# Substitutions in an antibody Fv against an ABM domain-containing protein

The target is an ABM domain-containing protein: MPTLPSDSVCSLAPVFAIQPDQVEAFKRLGEAMLQRTQSEPGCLYYGFCYDGATARCREGYRDAQALLAHLDNVGDLLEQAQAIATLERFEVFGAADQLEQLREPLAALNARFFVMAEGFRR

The starting Fv, with each chain numbered sequentially: VH: EVQLVQSGAEVKKPGSSVKVSCKASGGDFSGYPISWVRQAPGQGLEWMGAILALLDYANYAQKFQGRVTITADESTSTAYMELSSLRSEDTAVYYCARRSETSTHLAYWGQGTLVTVSS VL: NFMLTQPHSVSESPGKTVTISCTRSSGNIEYYAVQWYQQRPGSAPTTVIYESTKRPSGVPDRFSGSIDSSSNSASLTISGLKTEDEADYYCQSSELVKRERIFGGGTKLTVL

A model of the two together, with the target as the first chain:
Amino acid sequence: MPTLPSDSVCSLAPVFAIQPDQVEAFKRLGEAMLQRTQSEPGCLYYGFCYDGATARCREGYRDAQALLAHLDNVGDLLEQAQAIATLERFEVFGAADQLEQLREPLAALNARFFVMAEGFRR
Amino acid sequence: EVQLVQSGAEVKKPGSSVKVSCKASGGDFSGYPISWVRQAPGQGLEWMGAILALLDYANYAQKFQGRVTITADESTSTAYMELSSLRSEDTAVYYCARRSETSTHLAYWGQGTLVTVSS
Amino acid sequence: NFMLTQPHSVSESPGKTVTISCTRSSGNIEYYAVQWYQQRPGSAPTTVIYESTKRPSGVPDRFSGSIDSSSNSASLTISGLKTEDEADYYCQSSELVKRERIFGGGTKLTVL
């Protein structure tokens, strides 16, 4: 029986509470972030999802360095987003050795880290 | 290709203001921030701030907060940096620079504008 | 903010190898992208290394960048030195939360 590869993706799960009158402005920021992120070779998937004034991003990276490169690439846009939305949660998922590389640089974002136990990716 | 052309040299008196322009051609003017970096004679590079025209969003180095204003005009693809309350220590070459499309390094630089502040 | 410290000057003979250091005062340098810029007299800077180790198109492969986590420093290494490499070199980095760009003080490279 074929063995599925272990899930080595570093994923990031932000939750934004958008100011009620700023949803369309936030969507423009999300489109700008998407455009910039398309050039990142280490980004595996990326997309903003909305439920009213709540935004989430489904995003995954090859490793911790790719995730850091992403935050650097869109950092100005992310800063702007926090002017019109509150970053309510900032959760990071991945292998222990990858998450250790992220604890310091993401500390100011109050990141919460979830070490991957067992998983696969097709 | 992206090119940045700055306004010409200026001589200013202490206490006045200067506004330097940076006209971009080629590329996506609005989608990537334009930074301002200065260099005093014989000294190193010093980042002053940047503007992202798409969102009309400027951020500034703490050292210059309150004295610098960075703006952009999308219709002319031009960024501006205004530094107020000029002092002799503000004598420098002022550069505009834009990041690469794929990374934050400053890939494109203007020719520099010498601003001389003398009494 | 943090500081980036570079030697004031370095020198080496043509054909040899030189390394310019850039030490970060706080925060682990390995986690923050480092850029290196070359500036010749009278000219604007140009990028020779970005994302700590990568070269822009057109930069010779004798330029390389590296990180040493134990000394919390980045290094620009130039092998096969040519007289045209004589210039000032600046490292630059930032933090994720504060988007202020910090330059090192610069290093004058003399090729003797």
């Amino acid at each position: 029986m074929p063995t599925l590869p272990s899930d080595s993706v570093c994923s990031l799960a932000p939750v934004f509470a958008i100011q009620p009158d700023q949803v369309e402005a936030f969507k423009r920021l999300g489109e700008a972030m998407l455009q910039r992120t398309q050039s990142e070779p280490g980004c595996l998937y990326y997309g903003f999802c909305y439920d009213g004034a709540t935004a989430r991003c489904r995003e995954g990276y090859r490793d911790a360095q790719a995730l850091l490169a992403h935050l650097d690439n869109v950092g100005d846009l992310l800063e702007q987003a926090q002017a019109i939305a509150t970053l309510e949660r900032f959760e990071v998922f991945g292998a222990a050795d990858q998450l250790e590389q992220l604890r310091e640089p993401l500390a100011a974002l109050n990141a919460r880290f979830f070490v991957m136990a067992e998983g696969f990716r097709r | 290709e992206v090119q940045l052309v700055q306004s010409g040299a200026e001589v200013k008196k202490p206490g006045s203001s200067v506004k330097v322009s940076c006209k971009a051609s080629g590329g996506d003017f609005s989608g990537y921030p334009i930074s301002w970096v200065r260099q005093a004679p014989g000294q190193g590079l010093e980042w002053m701030g940047a503007i992202l025209a798409l969102l009309d969003y400027a951020n500034y180095a703490q050292k210059f907060q309150g004295r610098v204003t960075i703006t952009a005009d999308e219709s002319t693809s031009t960024a501006y940096m205004e530094l107020s309350s000029l002092r002799s220590e503000d004598t420098a070459v002022y550069y505009c620079a834009r990041r690469s499309e794929t990374s934050t390094h400053l890939a494109y630089w203007g020719q520099g504008t010498l601003v001389t502040v003398s009494s | 903010n943090f500081m980036l410290t570079q030697p004031h000057s370095v020198s080496e003979s043509p054909g040899k190898t030189v390394t310019i250091s850039c030490t970060r005062s706080s925060g682990n340098i390995e986690y923050y992208a480092v850029q290196w810029y070359q500036q010749r007299p009278g000219s604007a800077p140009t990028t020779v290394i970005y994302e700590s180790t990568k070269r822009p198109s057109g930069v010779p492969d004798r330029f390389s960048g590296s990180i040493d986590s134990s000394s919390n420093s980045a290094s620009l290494t130039i092998s096969g030195l040519k007289t045209e490499d004589e210039a000032d070199y600046y490292c630059q980095s930032s933090e994720l939360v504060k988007r202020e760009r910090i330059f090192g003080g610069g290093t004058k490279l003399t090729v003797l």

Every structure here is computed, so each effect on binding is a prediction and none is a measurement.

1. What does VH P33Y do in CDR-H1? Prediction: computed binding goes down. The proline only grazes target R36 and D76, whereas the tyrosine lies against D76 and Q80 and hydrogen-bonds to Q80. Meanwhile VH Y57 loses its hydrogen bond to target E79, so the larger ring may cost its neighbours more than it adds. The starting design stays.

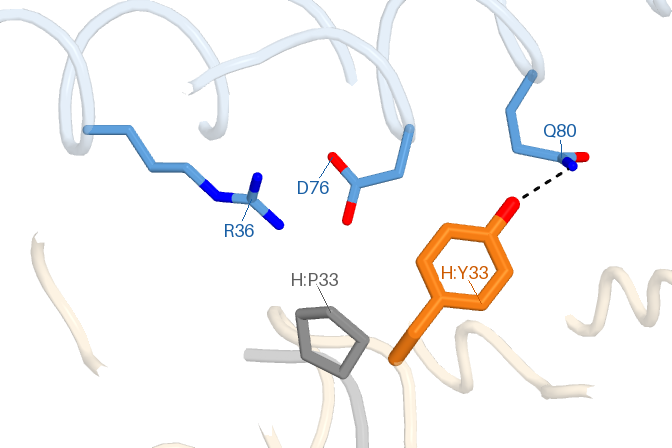
VH P33Y, with the old side chain in gray, the new one in orange and target R36, D76 and Q80 in blue. Dashes in these pictures mark polar contacts in a single prediction; the description keeps to bonds found in a majority of the models.

2. How does CDR-H3 respond to VH R99K + VH T102E? Prediction: the modelled interaction is about as strong as before. Like the arginine, the lysine hydrogen-bonds to target N73 and sits near the positive charge of R36, though the bond to the N73 backbone goes. The glutamate takes the threonine's place against target S39. Two other hydrogen bonds disappear, from VH T104 to target D72 and from VL N28 to target E104, with no evident net cost. Neither substitution is kept.

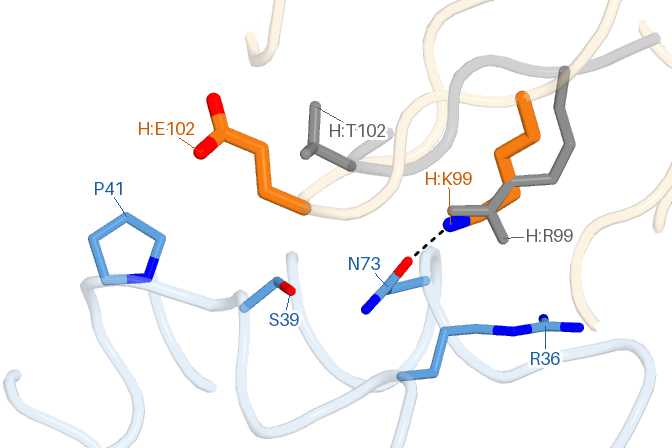
VH R99K + VH T102E beside target R36, S39, P41 and N73.

3. What follows from VL G27Y + VL S94K? Prediction: predicted affinity is higher, and this becomes the best design so far. In CDR-L1, the tyrosine rests against target E104, which the glycine hardly reaches. In CDR-L3, the lysine turns a marginal contact with target D72 into a salt bridge. VL Y32 also gains a hydrogen bond to target E104 and VL R99 a salt bridge to target E79, while VL Y31 leaves target L68. Charge pairing with this acidic surface plausibly helps, but the trial cannot separate the two substitutions.

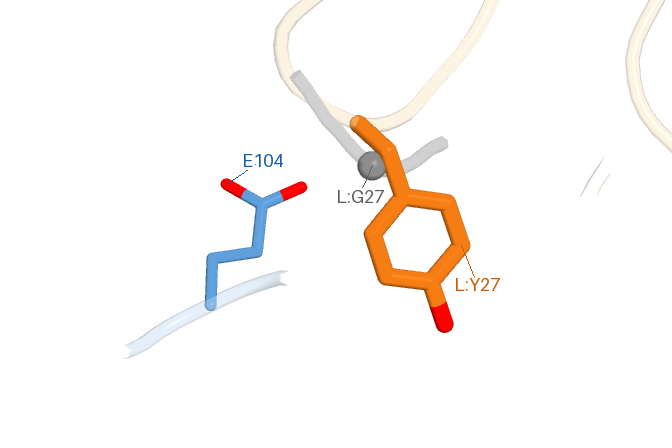
VL G27Y next to target E104.

4. What happens with VH G31V + VH R99G? Prediction: predicted binding is far weaker. VH G31 makes a backbone hydrogen bond to target R36, which the valine exchanges for contact with A32. Removing the VH R99 side chain removes its hydrogen bonds to target N73. The binder shifts, and although VH L54 meets target R28, VH Y32 comes away from target R36 and hydrogen bonds to target E79 and S39 are lost. Either original residue, or both, may hold the binder in position, and both are retained.

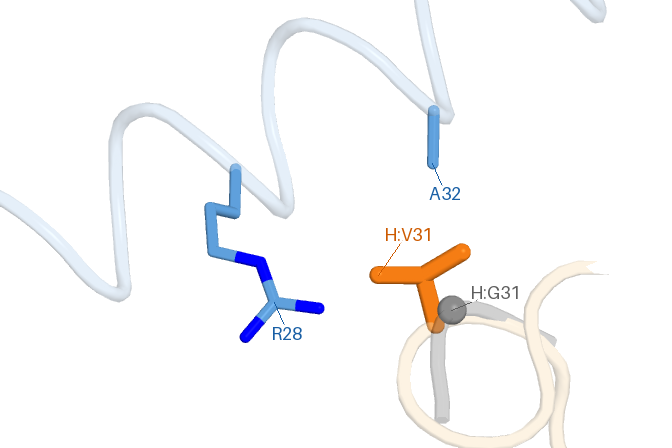
VH G31V near target R28 and A32, with the old binder superimposed on the new pose.

5. Does it matter if the design takes VH Y32F + VL R99K? Prediction: the modelled interaction gets weaker, and the pair is dropped. Phenylalanine lies against target R36 just as tyrosine does. The lysine still touches target D76 but lacks the arginine's contact with G75 and its salt bridge to E79. Elsewhere, VL V97 meets target L78 and VL Y32 loses its hydrogen bond to target E104. The missing link to E79 is a possible cause, though loss of the tyrosine hydroxyl may also count.

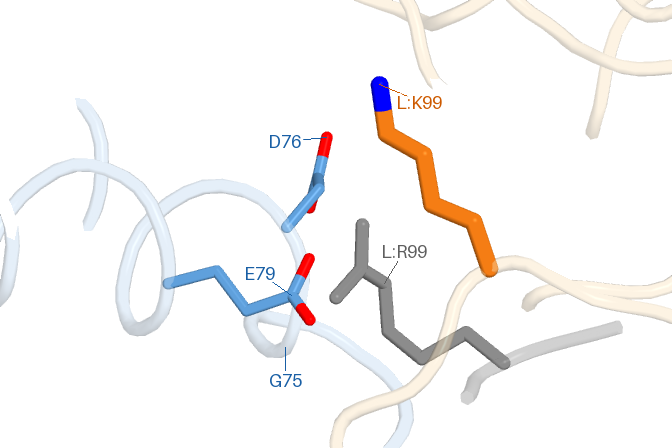
VL R99K with target G75, D76 and E79.

6. What about VL R99T alone? Prediction: computed binding goes up, and the threonine is carried forward. It stays against target D76 and replaces the salt bridge to E79 with hydrogen bonds from both its backbone and its side chain. VL K94 gains a hydrogen bond to the target D72 backbone and VL Y31 returns to target L68, although VH loses hydrogen bonds to target E79 and S39. This position appears to need no positive charge when a short polar residue can engage E79.

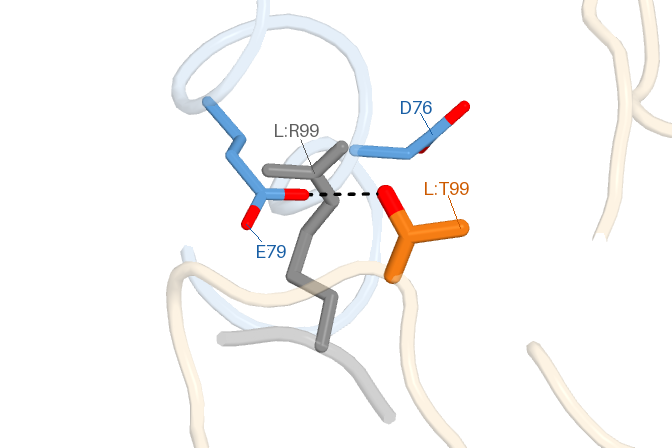
VL R99T beside target D76 and E79, with the old binder superimposed on the new pose.

7. What does the extra carbon of VL V97I bring? Prediction: predicted affinity is essentially unchanged. Valine touches target L78 and L109, while isoleucine touches L71 and L78, and VH T102 loses contact with target S39. Trading one leucine for another probably leaves this hydrophobic patch similarly covered. The valine stays.

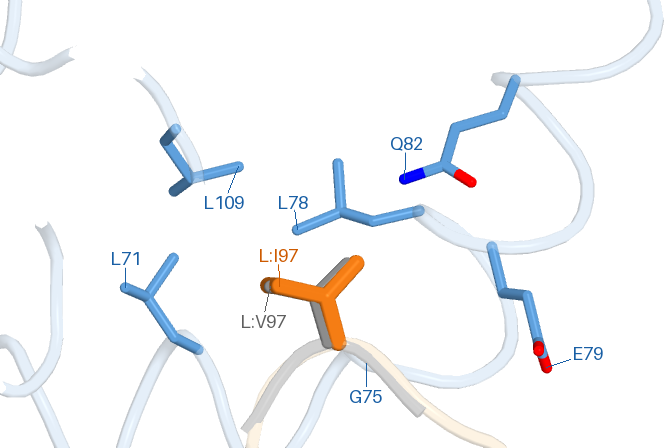
VL V97I among target L71, L78, E79 and L109.

8. How does VL Y31E fare in CDR-L1? Prediction: computed binding holds about level. The tyrosine spans target L68, Q101, E104 and P105. The glutamate keeps L68 and P105 but puts a negative charge near E104, which loses its hydrogen bond to VL N28. New VH contacts with target L29, D76 and Q80 may offset this. The tyrosine is retained.

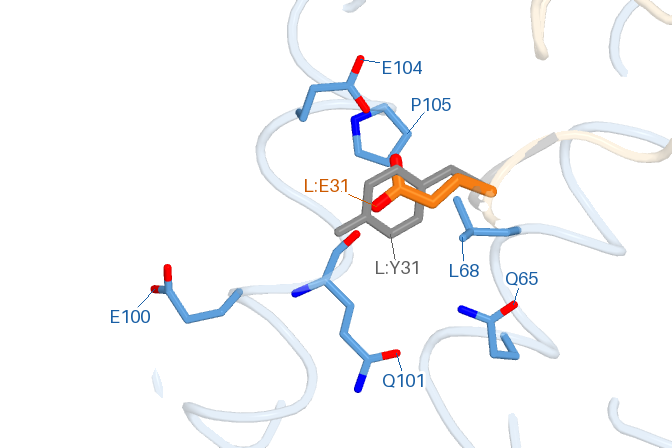
VL Y31E near target L68, Q101, E104 and P105.

9. What is the effect of VH Y57R + VL E30R? Prediction: predicted binding is stronger, and both join the best design so far. In CDR-H2, the arginine preserves the tyrosine's contacts with target Q80 and A83 and adds backbone and side-chain hydrogen bonds to Q80. VH P33, L54 and L55 settle against target D76, L29 and Q80, respectively. VL E30 has no lasting contact, and its replacement only brushes target Q65. The bonds to Q80 are the more visible explanation, but either substitution could help by making the binder more positive near an acidic surface.

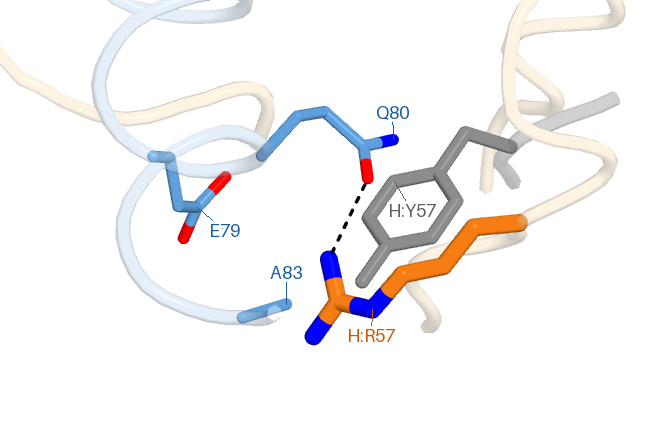
VH Y57R with target E79, Q80 and A83.

10. Do two glycines, VH D56G + VH S103G, change anything? Prediction: the modelled interaction stays much the same. Neither position, one in CDR-H2 and one in CDR-H3, has a stable contact with the target before or after, which probably explains the tolerance. Neither glycine is adopted.

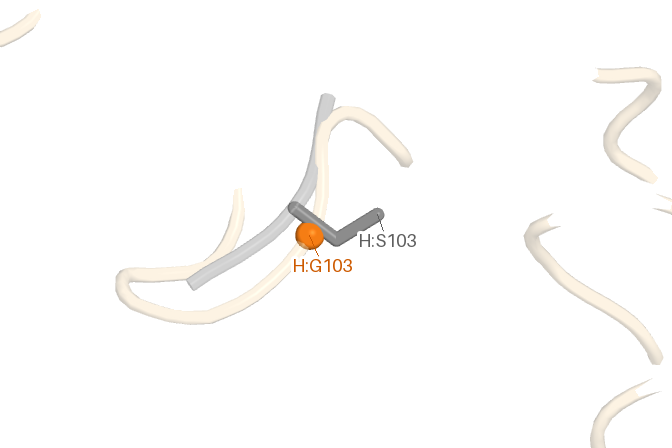
VH S103G, with no target residue near enough to draw.

11. Where does VH S103A + VL Y31M lead? Prediction: predicted affinity is about the same. VH position 103 again makes no lasting contact. The methionine keeps the tyrosine's contacts with target L68 and P105 and touches Q101 in place of E104. Together with trial 8, this suggests that covering L68 and P105 does not require an aromatic ring. The pair is set aside.

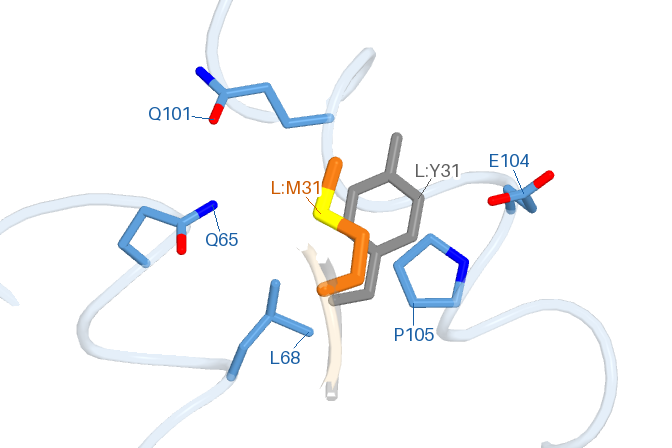
VL Y31M beside target L68, Q101, E104 and P105.

12. What if one positive residue replaces another, in VL K94R? Prediction: there is no clear change in computed binding. Both form a salt bridge with target D72. The arginine adds a hydrogen bond to that residue's backbone, and the VH L54 backbone gains one to target R28. The shared charge pair seems to matter more than these extras, and the lysine stays.

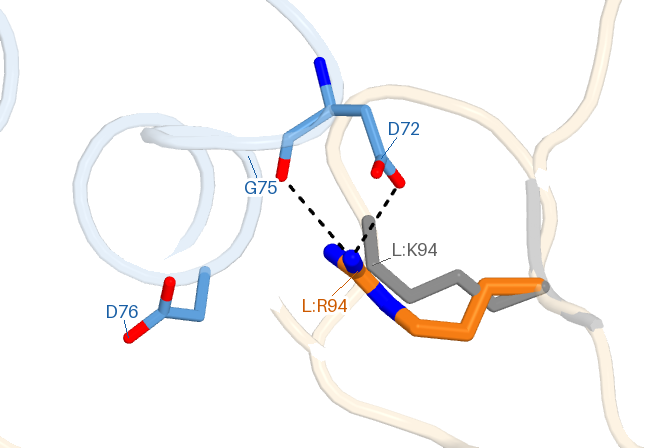
VL K94R with target D72, G75 and D76.

13. What comes of VH R57T + VL Y27G? Prediction: predicted binding is roughly unchanged, and the pair is not kept. The threonine still touches and hydrogen-bonds to target Q80, but gives up the backbone bond and the contact with A83. At VL position 27, tyrosine by now only skims target E104, as does glycine. VH L55 also leaves target Q80, and VL N28 loses its bond to target E104. Unless the two effects cancel, neither large side chain is essential, which hints that VL S94K matters more in trial 3.

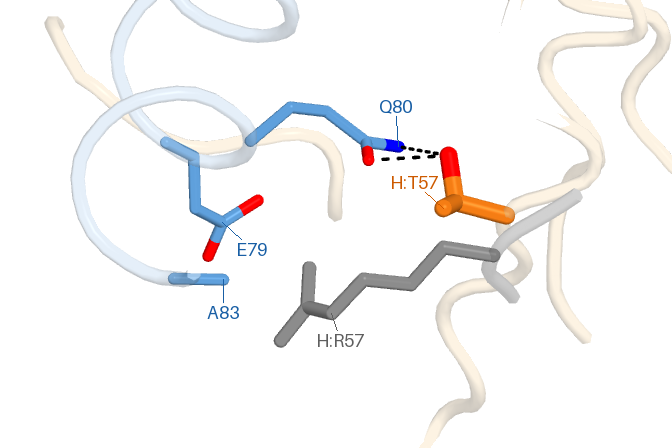
VH R57T near target E79, Q80 and A83.

14. How does the design respond to VL A33Y + VL V97I? Prediction: the modelled interaction keeps about the same strength. The alanine scarcely reaches target D72, while the tyrosine lies against A69 and D72. The isoleucine holds target L78 and L109 but loses the valine's contact with E79. VL N28 and VL L96 also lose their links to target E104 and P105, so gains and losses may balance. Neither substitution is carried forward.

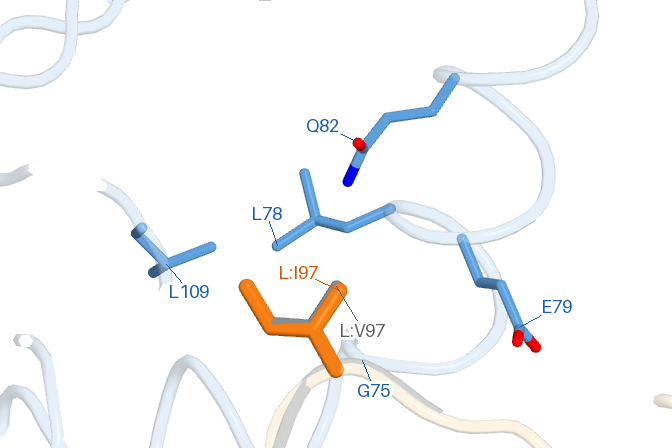
VL V97I with target L78, E79, Q82 and L109.

15. And what does VL A33V do on its own? Prediction: predicted affinity stays about level. The valine makes fuller contact with target D72 than the alanine does, and target E104 swaps its hydrogen bond with VL N28 for one with VL Y31. As in trial 14, extra bulk against this aspartate seems to offer little. The alanine remains.

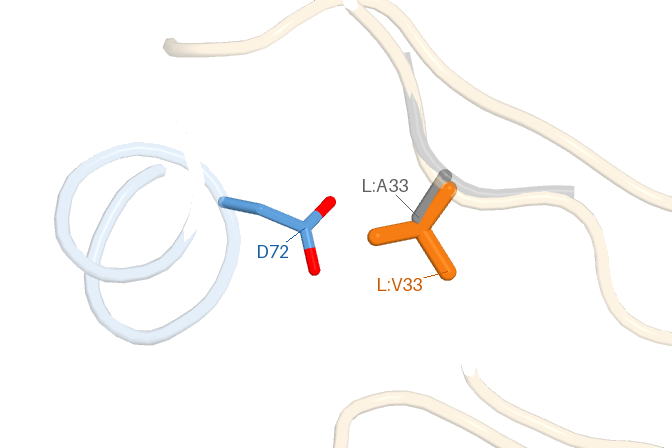
VL A33V next to target D72.

The best design overall comes from trial 9. It carries VH Y57R + VL G27Y + VL E30R + VL S94K + VL R99T, its interface is modelled with confidence, and its predicted binding is far stronger than that of the starting design.

Its sequence: VH: EVQLVQSGAEVKKPGSSVKVSCKASGGDFSGYPISWVRQAPGQGLEWMGAILALLDRANYAQKFQGRVTITADESTSTAYMELSSLRSEDTAVYYCARRSETSTHLAYWGQGTLVTVSS VL: NFMLTQPHSVSESPGKTVTISCTRSSYNIRYYAVQWYQQRPGSAPTTVIYESTKRPSGVPDRFSGSIDSSSNSASLTISGLKTEDEADYYCQSKELVKTERIFGGGTKLTVL

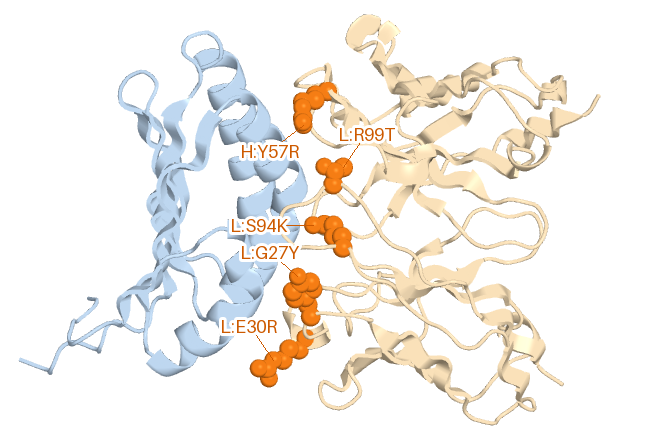
The whole final complex, with the target in pale blue, the binder in pale orange and the side chains that differ from the start as orange spheres.

What, then, does this target want from a binder? The predictions favor polar partners along its helical stretch from D72 to Q80. That means lysine or arginine at VL 94 for target D72, arginine or lysine at VH 99 to hydrogen-bond to target N73, and a hydrogen-bonding residue such as arginine or threonine at VH 57 for target Q80. It also means threonine at VL 99 for target E79, the only predicted gain traced to a single substitution.

Around these, the models retain hydrophobic contacts. VH L52, L54 and L55 cover target L29, L77 and I84, while VL L96 and V97 cover target L71, L78, P105 and L109, with isoleucine serving about as well at VL 97. VL 31, VL 33 and VH 103 tolerate varied side chains without a predicted gain.

The predictions argue against tyrosine at VH 33 and against VH Y32F + VL R99K, which loses a link to target E79. Above all, they disfavor VH G31V + VH R99G, which removes hydrogen bonds to target R36 and N73 at once.